The target is a TIGR04255 family protein from Burkholderiaceae, possibly a single domain of it: MTISFSAPPINEVIVGKTFEPQTRLLVPYYGRFWELIQNDFPGCEHAQLLLDPGTEPHFDRTTGAILPRVWFVSADKTRLLQVQSDRFHCNWRQTDGTQPYARFETIYAEYKKYAELFQTFLLGQLKAELVTRRCEVSYINVFRRGREWNDWSDLQRLFKDVRLPPKVEGGDIRGAYLQLEYGMPNDAGKLTVSIASAKMTAGGDVIRMELTASSSKPEPHADWEHDWFQVAHKAIVESFCDLTTDVMQQTIWKRET

The starting binder is a nanobody of 119 residues: EVQLVESGGGVVQPGGSLRLSCAASGSISGMFFMAWYRQAPGKQRELVALITAKGTINSADSVKGRFTISRVNAKDTVYLQMNSLRPEDTALYYCYMLRWRFGPQHPYWGQGTLVTVSS

The site combines a long target loop, roughly Q48 to F59, with a face of strands that includes K190, S194, E210 and S214. At the start, the binder's CDR1, framework and part of CDR3 meet the loop, while W100 and F102 in its CDR3 reach the strands. Numbering runs sequentially along each chain and follows no antibody scheme. Every structure and every effect on binding here is computed, and none is measured. Each trial is compared with the baseline, the best design so far.

Suppose we could order the variant with S to L at position 29, in CDR1. Would it bind better or worse than the baseline?

Result: Worse; predicted binding drops. The binder's S29 only grazes target Y177. Leucine could offer that ring more hydrophobic surface, but the variant cannot be placed reliably on the target, so there are no new contacts to explain the loss. S29 stays.

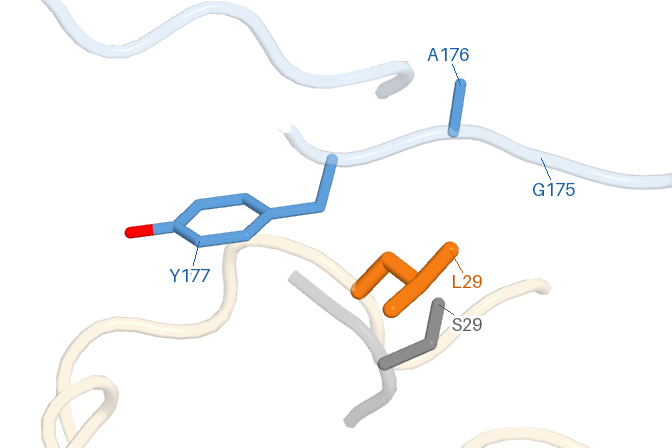
S to L at position 29 near target G175, A176 and Y177, with the old side chain gray, the new one orange and target residues blue. Here and below, any dashes link polar atoms that lie close in one sampled model; only those that persist from model to model count as bonds in the text.

Does L to H at position 50, in CDR2, cost us anything in binding?

Result: No, it brings a large predicted gain. The binder's L50 lightly touches target P53 and G54, whereas H50 makes no lasting contact. The pose shifts: binder L98 moves from target L50 to P53, binder Y37 gains target E56, and binder F102 gains target D52. The benefit therefore seems indirect, perhaps because the flatter, more polar histidine lets the target loop settle differently. This becomes the baseline.

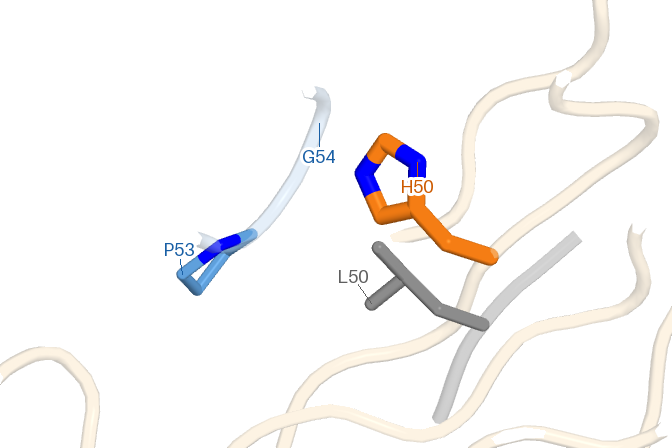
L to H at position 50, with target P53 and G54.

Does F to L at position 33, in CDR1, disrupt association with the target?

Result: Yes, predicted association is badly disrupted. The binder's F33 rests against target P53 and G54, and with leucine no dependable pose emerges. Aromatic rings stack well on proline and on the exposed backbone of glycine, so the flat face may matter more than hydrophobicity alone. F33 stays.

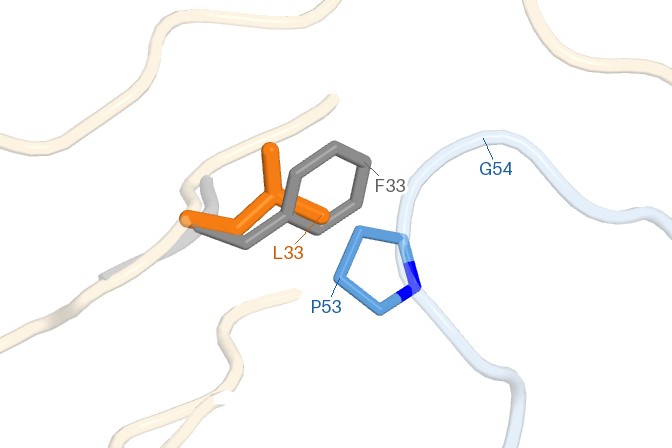
F to L at position 33, overlaid on the baseline's pose, with target P53 and G54.

Should R to L at position 101, in CDR3, count as a gain-of-binding mutation?

Result: No, it loses predicted binding. The binder's R101 sits near target K190, and leucine removes that pairing of positive charges. But L101 only brushes target R208 and E210, and in the shifted pose binder F102 loses target D52 and R134, while binder P104 loses target H89. Those losses may outweigh any relief from repulsion. R101 stays.

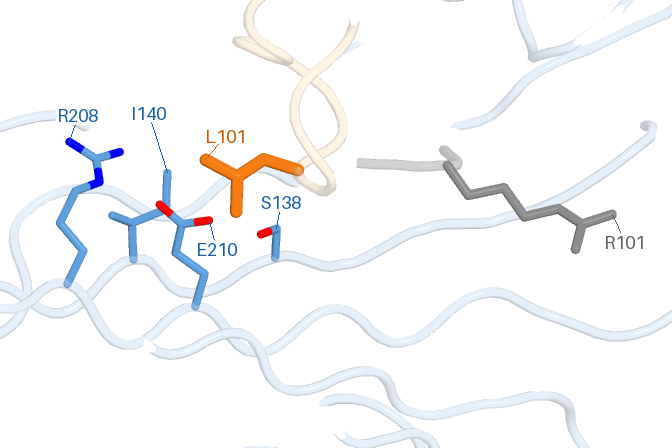
R to L at position 101, with the old binder overlaid on the new pose and target S138, I140, R208 and E210 drawn.

What is the verdict on F to T at position 102, in CDR3: tighter, looser or the same?

Result: Looser, by prediction. The binder's F102 lies against target D52 and R134, bridging the loop and the strands. The small, polar threonine instead meets target K190 and S214, hydrogen bonding to the latter, and binder W100 trades target T192 for Y177. The new bond apparently cannot replace the ring's broad contact. F102 stays.

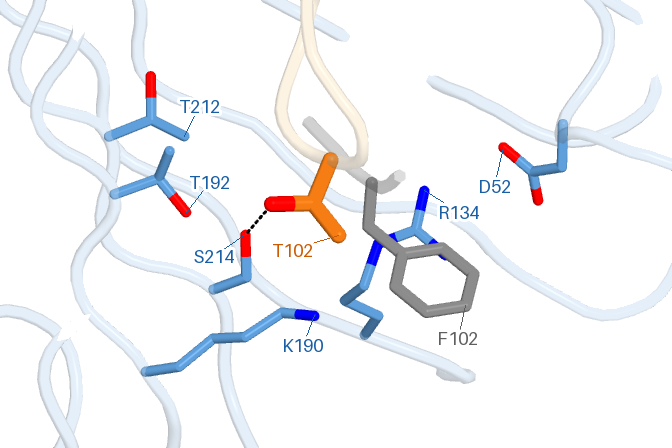
F to T at position 102, with target D52, R134, K190, T192, T212 and S214.

If we order F to L at position 102, should we expect better or worse binding?

Result: Much worse; predicted binding drops sharply. Like threonine, leucine leaves target D52 and R134 for K190 and S214, but it cannot form the side-chain hydrogen bond. Binder W100 loses target T192 and binder P104 loses target E136, although the backbone of binder W109 gains a hydrogen bond to target Q48. Together, the two substitutions suggest a need for the aromatic ring, which can lie flat against arginine's charged group. We keep F102.

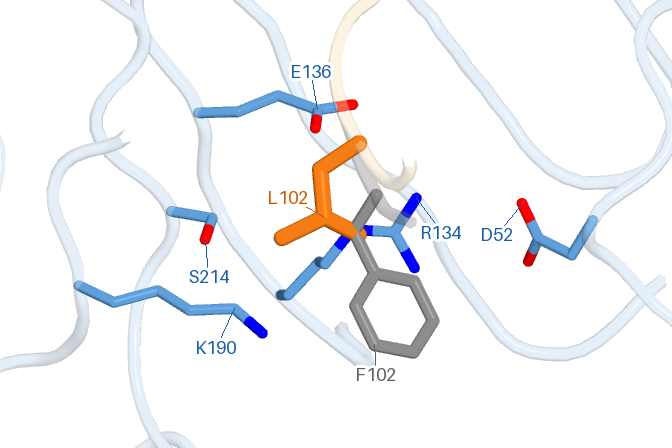
F to L at position 102, with target D52, R134, E136, K190 and S214.

With H50 in the binder, does S to L at position 29 cost us anything?

Result: No, it gains predicted binding. In this baseline, binder S29 has no persistent contact, while L29 settles against target Y177, a natural partner for a nonpolar side chain. The same mutation hurts in the starting design, which differs only at position 50. The pose that comes with H50 probably puts leucine where it can be useful. The baseline now carries L29 and H50.

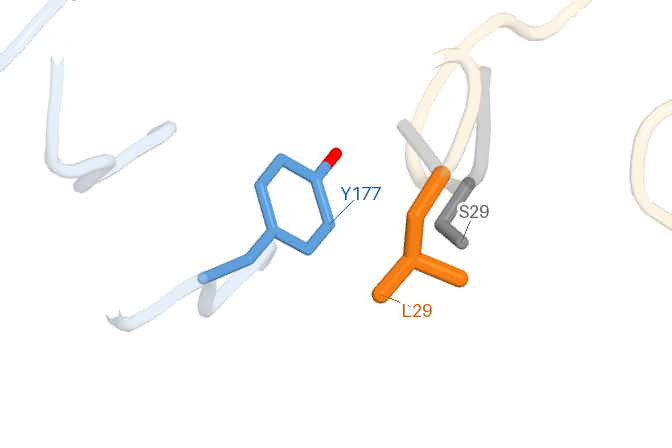
S to L at position 29, with target Y177.

Does Y to W at position 96, at the base of CDR3, disrupt association?

Result: Yes, severely, in the prediction. The binder's Y96 both presses against target L51 and hydrogen bonds to its backbone. The tryptophan variant has no trustworthy placement. Tryptophan is bulkier and lacks the hydroxyl, so crowding, loss of the bond, or both could be responsible. Y96 stays.

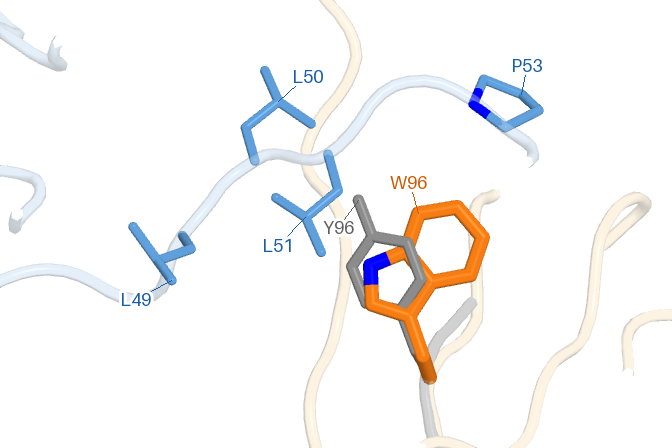
Y to W at position 96, overlaid on the baseline's pose, with target L49, L50, L51 and P53.

Is G to L at position 103, in CDR3, a gain-of-binding mutation?

Result: No, the predicted loss is large. The backbone of binder G103 hydrogen bonds to target E136. Leucine gives this up for glancing contacts with target E12, I14, L50 and I140. The pose moves, separating binder L47 from target E56, binder F102 from target D52, and binder P104 from target I14. Glycine's small size and backbone freedom probably let CDR3 fit here. G103 stays.

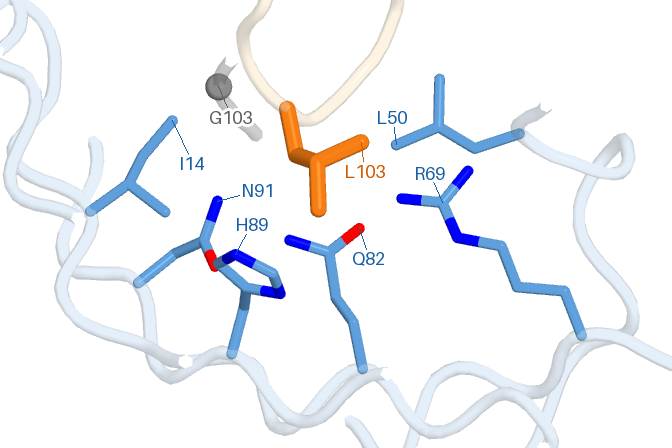
G to L at position 103, with the old binder overlaid on the new pose and target I14, L50, R69, Q82, H89 and N91 drawn.

Tighter, looser or the same for P to T at position 107, in CDR3?

Result: Far looser, as modelled. The binder's P107 nestles against target Q48, L49 and L50, and with threonine the arrangement of the complex becomes uncertain. Proline offers a nonpolar ring and also restrains the backbone, so threonine may sacrifice both the fit and the shape of CDR3. P107 stays.

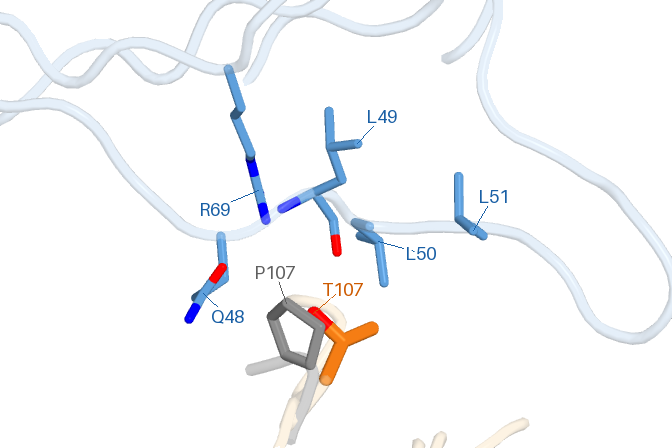
P to T at position 107, overlaid on the baseline's pose, with target Q48, L49, L50, L51 and R69.

Would an order for L to Q at position 29 give us a better or a worse binder?

Result: Much worse; predicted binding falls steeply. The binder's L29 leans on target Y177, but glutamine holds no stable contact. In designs with H50, both polar residues tried here, serine and glutamine, fail to engage the tyrosine, which suggests that nonpolar surface is what helps. L29 stays.

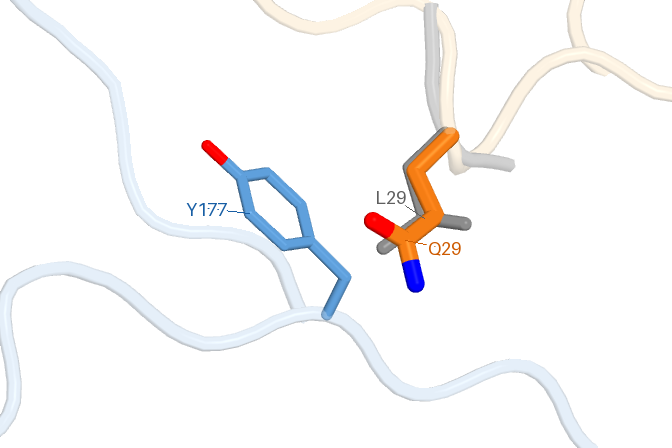
L to Q at position 29, with target Y177.

Does R to Q at position 101 cost us anything?

Result: Yes, predicted binding is lost. Glutamine removes the binder's positive charge near target K190 while remaining polar, yet it only skims target P53, E181 and K190. Both neutral replacements thus fare worse than arginine, and the contacts do not reveal what arginine contributes. R101 stays.

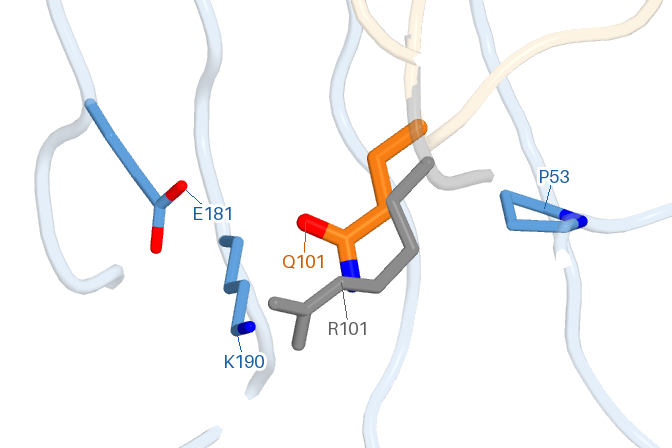
R to Q at position 101, with target P53, E181 and K190.

Does F to L at position 32, in CDR1, disrupt association?

Result: Yes, predicted association suffers greatly. The binder's F32 sits against target P53, while leucine keeps no consistent contact. The pose shifts, binder F102 loses target D52 and R134, and binder G103 loses its backbone hydrogen bond to target E136. The ring on P53 may therefore help position the whole binder, including CDR3. F32 stays.

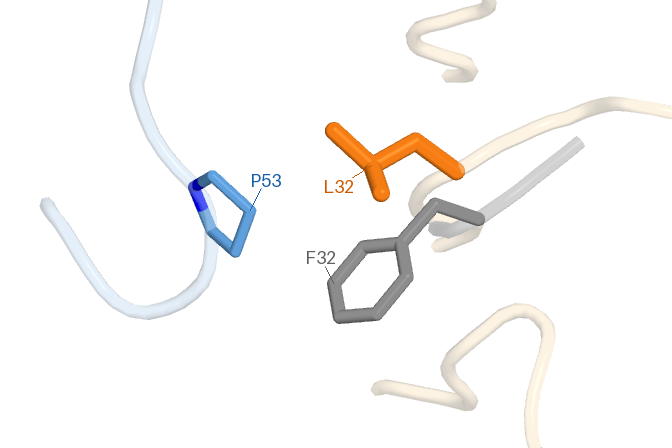
F to L at position 32, with target P53.

Should we call Q to L at position 105, in CDR3, a gain-of-binding mutation?

Result: No, it loses a great deal of predicted binding. The binder's Q105 makes only faint contact with target L50. Another leucine might seem a good partner, but the variant finds no convincing pose. So slight an original contact does not explain so large a loss. Q105 stays.

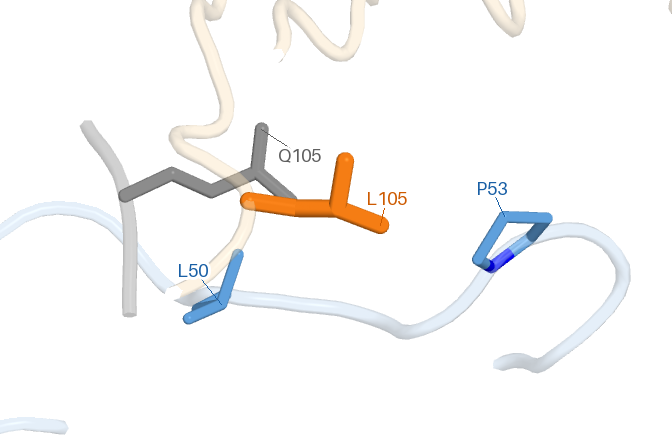
Q to L at position 105, overlaid on the baseline's pose, with target L50 and P53.

The best design overall carries L to H at position 50 and S to L at position 29. Its interface is modelled with confidence, and it is predicted to bind far better than the starting nanobody.

Its sequence is: EVQLVESGGGVVQPGGSLRLSCAASGSILGMFFMAWYRQAPGKQRELVAHITAKGTINSADSVKGRFTISRVNAKDTVYLQMNSLRPEDTALYYCYMLRWRFGPQHPYWGQGTLVTVSS

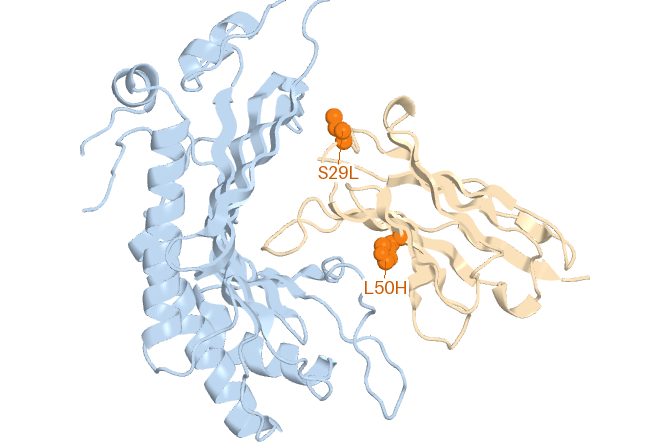
The whole final complex, with the target pale blue, the binder pale orange and the side chains that differ from the start as orange spheres.

What does this target want from a binder? Along its loop, the predictions favor rings: binder F32 and F33 against target P53, binder Y96 against target L51 with a hydrogen bond to its backbone, and binder P107 against target Q48 to L50. The binder's framework residues Y37, Q44, R45, L47 and W109 extend this grip, though no trial tests them.

Toward the strands, the predictions favor an aromatic side chain at binder position 102 for target D52 and R134, and glycine at 103 for the backbone bond to target E136. The binder's W100 and P104, also untested, cover more of this face. Histidine is preferred over leucine at binder position 50 despite lacking a steady contact, and with it in place, a nonpolar leucine at 29 suits target Y177.

The predictions argue against trading the binder's interface phenylalanines for leucine, enlarging its Y96 or G103, or giving up its P107. They also discourage neutralizing binder R101 merely because a like charge lies nearby, or making binder Q105 hydrophobic merely because it borders a target leucine.